Binder design against Tctex1 domain-containing protein 1

The site on Tctex1 domain-containing protein 1 from Trachymyrmex zeteki asks a binder to satisfy exposed backbone along a β-strand while fitting its side chains against a neighboring helix and a partly hydrophobic sheet. Charged groups border the site, and the water they shed on contact has to be compensated. All structures here are predicted, and every binding outcome is computed from them rather than measured.

Target sequence: MEPQNPFKIDLVDKIVKSVMNNRLDEIAYDDAEATKLCGDIAAEIRRRVKKLNFDRHKIIVTVTIIEKASQSVETTLGFLWDSERDKYSVFSFEGRTFHAQCSVFGVYYE

Starting minibinder, 71 residues: EELVRIDIAIELDDDMFVPREVEKSSSEIVIPLPPGIGMITKFKKYEVNRAVLVSDDDKEFSLTIYLKKKQ

In silico complex, binder last:
């Protein structure tokens, strides 16, 4: 049976962009606050996405903050186990002293 | 000796389970997410010094990774 309110990537993208920009604009990396900041952003995004009430999709939110350094860091999304019905959104933010990324997965279930 | 820090927060939906472990090597960490979704972080010129997984209750966990420059 088709979901009546499917995972809408465009709506999720808007939420992610809004929260990430709002929380990360103009800040500098702070190792004392980084863990809490990651958690706060992830929780707010999950809360807003859950309010959209997408049918038959479980929501996973990941937020990563990486202190800028000379090393290359490559974050690769995993694969979705139902490529026709699972959805995801990825947003990257570059601050002056850090990189950040948010991934939101809509994992289809029956 | 310089350590580089990565913080990752993960928020799971209802009836999903916190991963019990991450897969790590000297140059990458793989975070298995249910079901079958993986997140890979790769490093150049740095190796994993320490990774701390903290699960608070049921739906959320965090991973802090410290990298140390090779040699």
């Amino acid at each position: 049976m088709e979901p009546q309110n499917p995972f809408k990537i465009d709506l999720v993208d808007k939420i992610v962009k809004s929260v990430m920009n709002n929380r990360l604009d103009e800040i500098a990396y702070d190792d004392a606050e980084a863990t809490k900041l990651c958690g706060d952003i992830a929780a707010e995004i999950r809360r807003r996405v859950k309010k959209l009430n997408f049918d038959r999709h479980k929501i996973i939110v990941t937020v990563t903050i990486i202190e800028k350094a000379s090393q290359s860091v490559e974050t690769t999304l995993g694969f979705l186990w139902d490529s026709e019905r699972d959805k995801y959104s990825v947003f990257s933010f570059e601050g002056r002293t850090f990189h950040a990324q948010c991934s939101v997965f809509g994992v289809y279930y029956e | 000796e310089e350590l580089v820090r990565i913080d990752i927060a993960i928020e799971l939906d209802d009836d999903m389970f916190v991963p019990r472990e991450v897969e790590k090597s000297s140059s990458e960490i793989v975070i298995p997410l249910p079901p079958g979704i993986g997140m890979i972080t790769k490093f150049k010129k740095y190796e994993v010094n320490r990774a701390v997984l903290v699960s608070d209750d049921d739906k959320e966990f965090s991973l802090t990774i410290y990298l140390k420059k090779k040699q």

The binder's first strand pairs with the target strand running from I59 to E67. Each step makes its swaps in the best design so far.

The first step is R5N/D14K. Binder R5 touches target Y29, D31, T35 and E67, while binder D14 forms a salt bridge with target R46. The predicted outcome for target engagement is a large loss, and the swaps are dropped. No reliable pose emerges. Removing a positive charge near acidic residues and adding one near basic residues could each contribute.

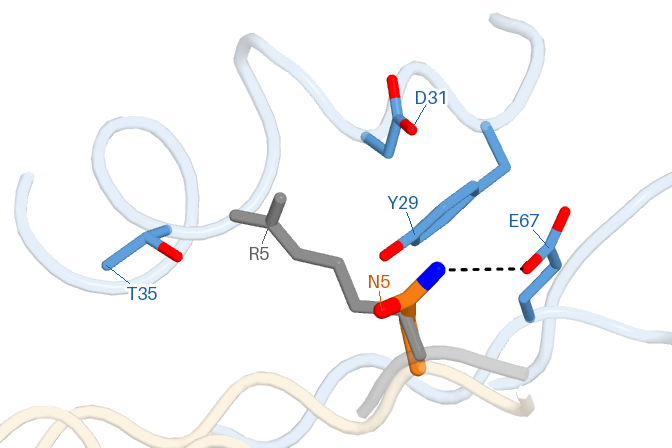
R5N near target Y29, D31, T35 and E67, with the old side chain gray, the new one orange and target residues blue. Only one of the repeated predictions is pictured each time, with dashes for its possible hydrogen bonds; the text goes by what most predictions agree on, which may be fewer bonds.

Next is D13W/M39Q. Binder D13 forms salt bridges with target R46 and K50 and hydrogen-bonds to target I59; binder M39 grazes target T62 and T64. Against the best design so far, the pair likely loses heavily on predicted binding. The complex cannot be modelled with confidence. Tryptophan cannot replace those salt bridges, though the glutamine may share the blame.

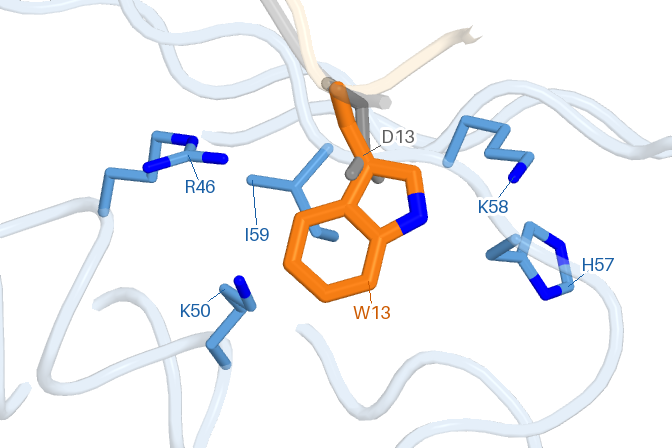
D13W near target R46, K50, K58 and I59.

D13Y/L33I changes the same aspartate along with binder L33, which rests on target I60. I'd call the pair a predicted loser for binding. Again the pose is uncertain. Both aromatic replacements remove the charge at position 13, a plausible common cause, but neither is tested alone.

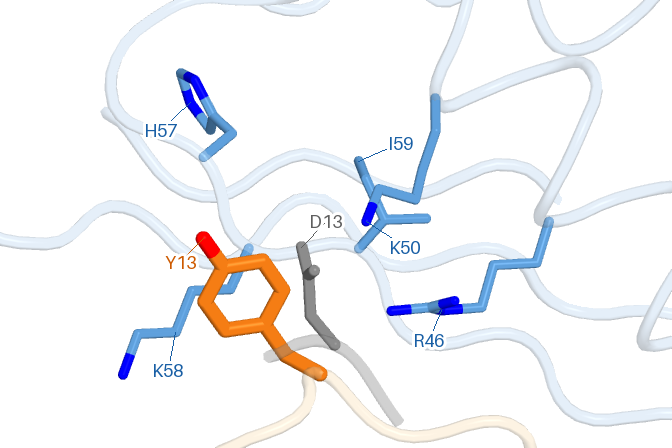
D13Y near target R46, K50, K58 and I59.

In V4H/M39L, binder V4 starts against target A69, with M39 still skimming target T62 and T64. The computed effect on binding is about null, so neither swap is kept. The leucine reaches target F105, but the histidine only brushes target A69 and S70, and binder R5 loses its hydrogen bonds to target E67. Gains and losses may cancel.

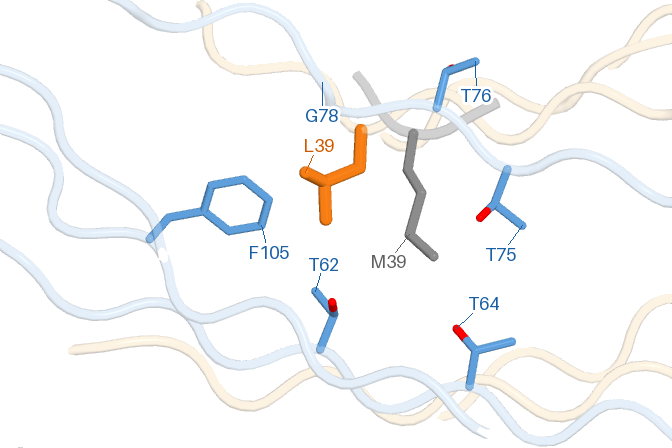
M39L near target T62, T64, T75 and F105.

P34H replaces a proline in the binder's second strand that makes only glancing contact with target I60. In the prediction it appears to boost binding, and it is carried forward. The histidine lies against target V107, which binder M16 now touches too. Better coverage of this hydrophobic spot probably outweighs the contacts lost elsewhere, including the salt bridge from binder D14.

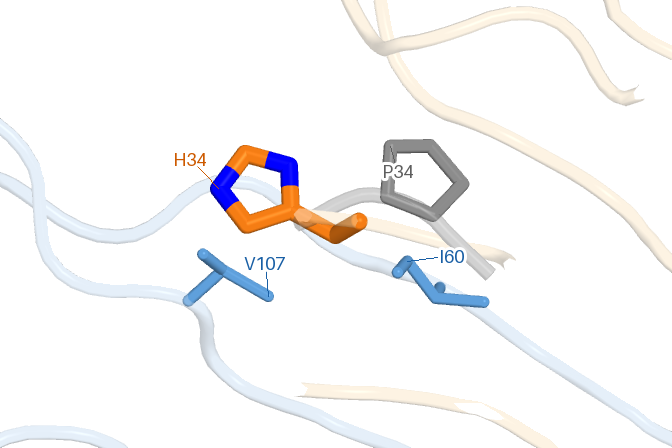
P34H near target I60 and V107.

The next step is D7P/I37L. Binder D7 touches target A34 and hydrogen-bonds to target T35 and the backbone of I65; binder I37 sits against target F105. The predicted outcome is essentially no change, and both swaps are set aside. Proline gives up those hydrogen bonds but contacts target A34, T35, C38 and T64, while leucine adds target W81. One swap could be masking the other.

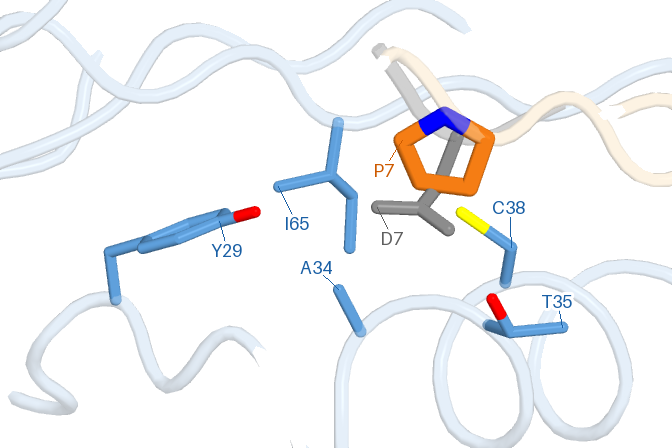
D7P near target A34, T35, C38 and I65.

K42R alters a third-strand binder residue whose backbone pairs with target T76. It likely ties with the best design so far on predicted binding and is not kept. Arginine makes the same backbone bond, which presumably depends little on the side chain.

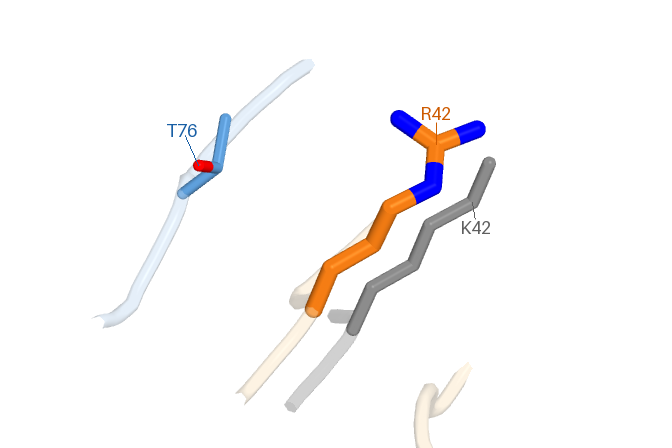
K42R near target T76.

R5K/F43V changes binder R5, which contacts target D31, T35 and E67, and binder F43, which leans on target T75. I'd call the pair a predicted winner for binding, and both swaps stay. The lysine forms a salt bridge with target D31, and binder D7 gains contact with target T35 and C38. The valine only skims target V73 and E74. The charge pair is a plausible explanation, though the swaps cannot be credited separately.

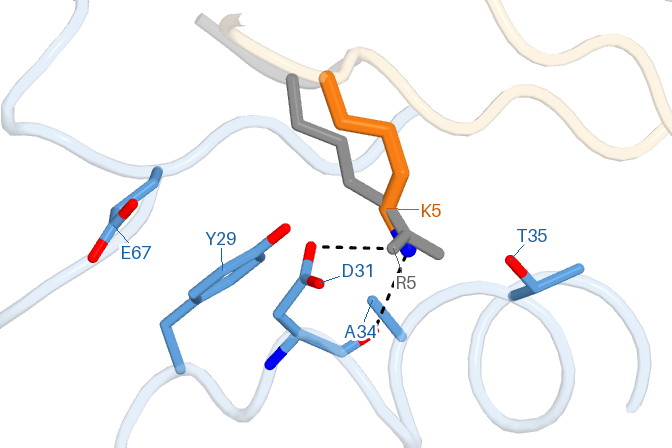
R5K near target D31, T35 and E67.

With I37Q/K44R, the starting contacts are binder I37 against target F105, with a backbone bond to target L80, and binder K44 in a salt bridge with target E74. The computed effect on binding is unfavorable, and the pair is dropped. Arginine keeps the salt bridge, whereas glutamine loses both of the isoleucine's contacts. A polar group at this hydrophobic patch is the likelier cost.

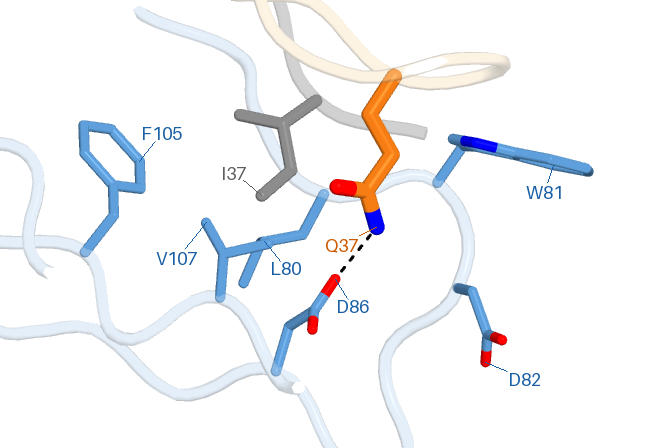
I37Q near target L80, W81, F105 and V107.

E2R/I37L changes that isoleucine along with binder E2, which has no stable contact with the target. The pair appears to boost predicted binding and is carried forward. Arginine forms salt bridges with target D31 and E67, leucine nestles against target F79 and F105, and binder Y46 picks up target A69 and Q71. Matching charge at one end and hydrophobic fit at the other could both help.

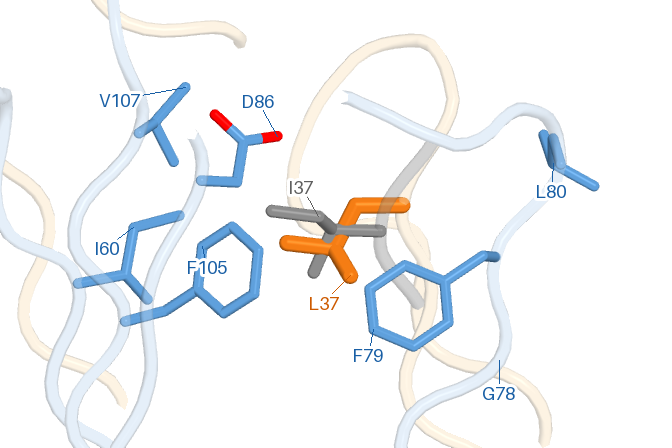
I37L near target F79, L80 and F105.

D7P now returns alone. Binder D7 lies against target A34, T35 and C38, with hydrogen bonds to target T35 and I65. The predicted outcome for engagement is a loss, so aspartate stays. Proline keeps the packing but lacks a backbone NH, and the pairing with target I65 disappears, as does binder K5's salt bridge to target D31. The earlier tie may reflect compensation by I37L or the different surrounding sequence.

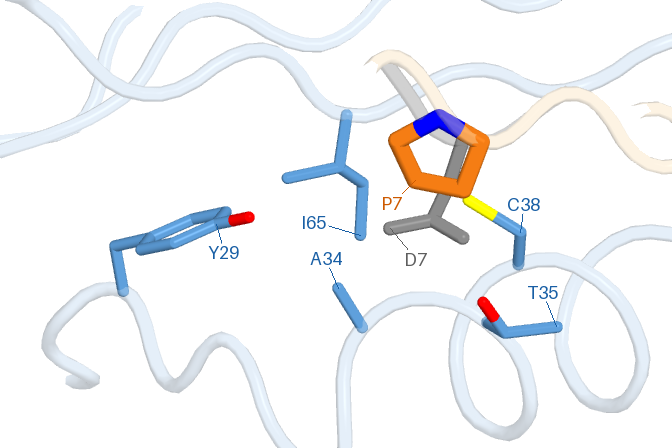
D7P near target A34, T35, C38 and I65.

In E11L/L33I, binder E11 lies along target A42, A43 and R46 and pairs with the backbone of target V61; binder L33 touches target I60. The pair likely loses on predicted binding and is discarded. Leucine preserves the glutamate's contacts, but isoleucine draws back from target I60, and binder M16 leaves target V107. Either looser packing or the missing negative charge near target R46 could be responsible.

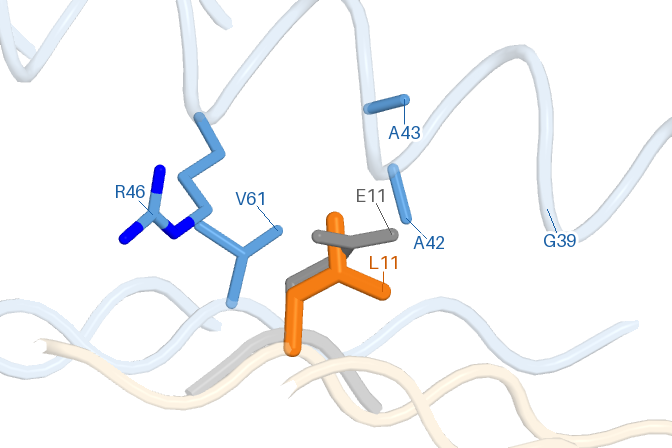
E11L near target A42, A43, R46 and V61.

D7K/K42R changes the aspartate beside target T35 and binder K42, whose backbone now pairs with target E74. I'd call this a predicted loser for binding, and it is not kept. The new lysine retains the hydrogen bonds to target T35 and I65 and bridges to target D31, but no longer rests on target A34 or C38. Binder R2 and K5 each lose a contact with target D31, suggesting competition for one acid. The arginine at 42 pairs with target T76.

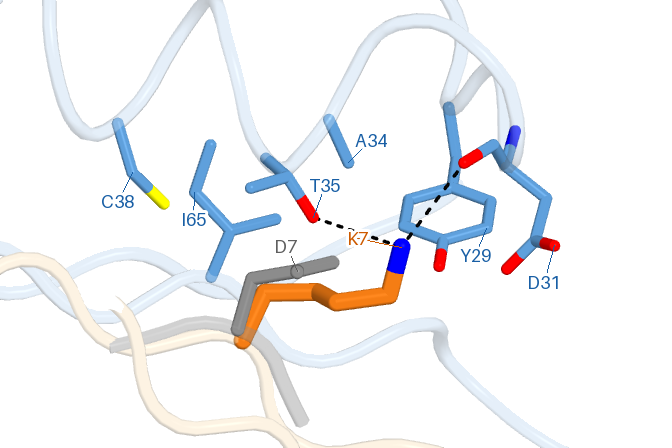
D7K near target D31, A34, T35 and I65.

K42R is then tried alone, again starting from the backbone bond to target E74. Its computed effect on binding is roughly null, and lysine stays. Arginine only brushes target E74 and T76. This tie points to D7K as the cost in the preceding step.

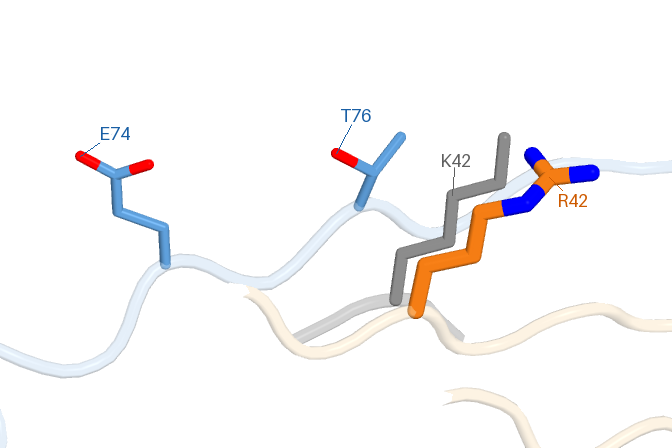
K42R near target E74 and T76.

R2F/A9N changes binder R2, with its salt bridges to target D31 and E67, and binder A9, which touches target C38 and pairs with target V63. The pair appears to compromise predicted binding severely and is dropped. Phenylalanine finds no lasting contact. Asparagine keeps the backbone pairing and presses against target C38, G39 and A42. The lost salt bridges and a larger polar group wedged against the helix may both matter.

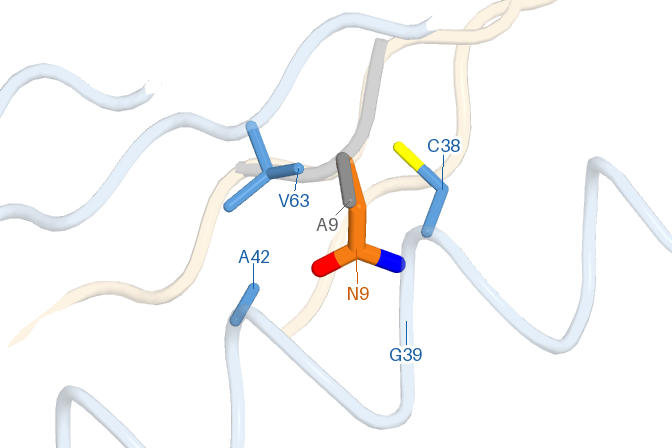
A9N near target C38, G39, A42 and V63.

In I6V/I8T, binder I6 covers target I66 and V73, and binder I8 lies on target T64. The predicted outcome is a loss, and both isoleucines stay. Valine no longer reaches target V73, while threonine trades packing for a hydrogen bond to target T64. That bond apparently does not repay the reduced hydrophobic contact.

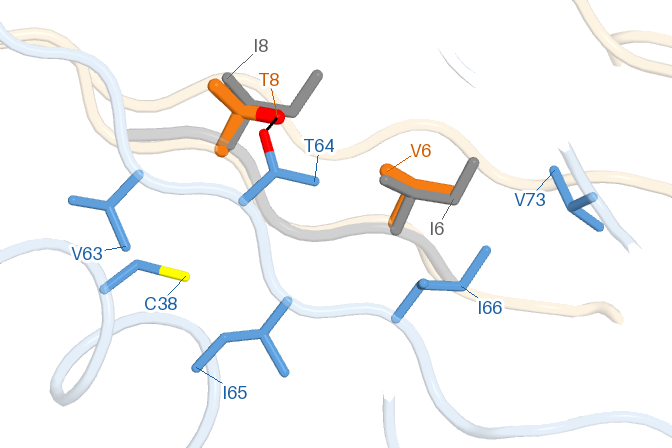
I6V/I8T near target T64, I66 and V73.

The best design overall carries E2R/R5K/P34H/I37L/F43V. It has a confidently modelled interface and is predicted to bind far better than the start.

Final sequence: ERLVKIDIAIELDDDMFVPREVEKSSSEIVIPLHPGLGMITKVKKYEVNRAVLVSDDDKEFSLTIYLKKKQ

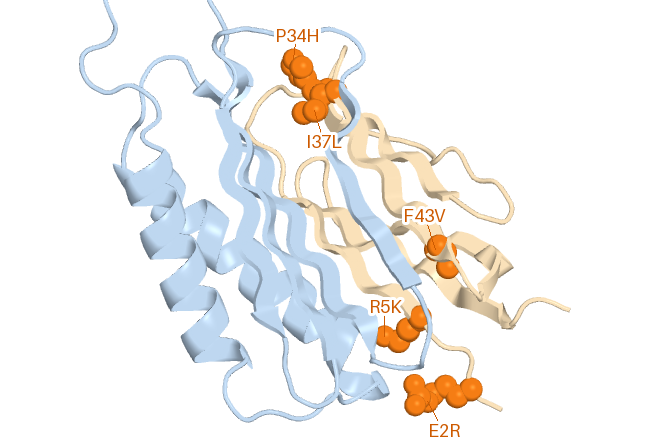
The whole final complex, target pale blue and binder pale orange, with side chains that differ from the start as orange spheres.

The predictions favor a binder that pairs backbone with two target strands, through binder positions 7 to 13 and 36 to 44. Along the first, they favor isoleucines at 6 and 8, aspartate at 7 and a small residue at 9. Charges should suit their surroundings: positive at binder 2 and 5 near target D31 and E67, and negative at 13, and perhaps 11 and 14, near target R46 and K50. On the hydrophobic patch, they favor histidine at 34 against target V107, leucine at 33 against target I60, and leucine at 37 against target F79 and F105. Position 42 accepts lysine or arginine. They disfavor proline or lysine at 7 and, on less certain evidence from paired swaps, aromatics at 2 or 13 and polar side chains at 8, 9 or 37.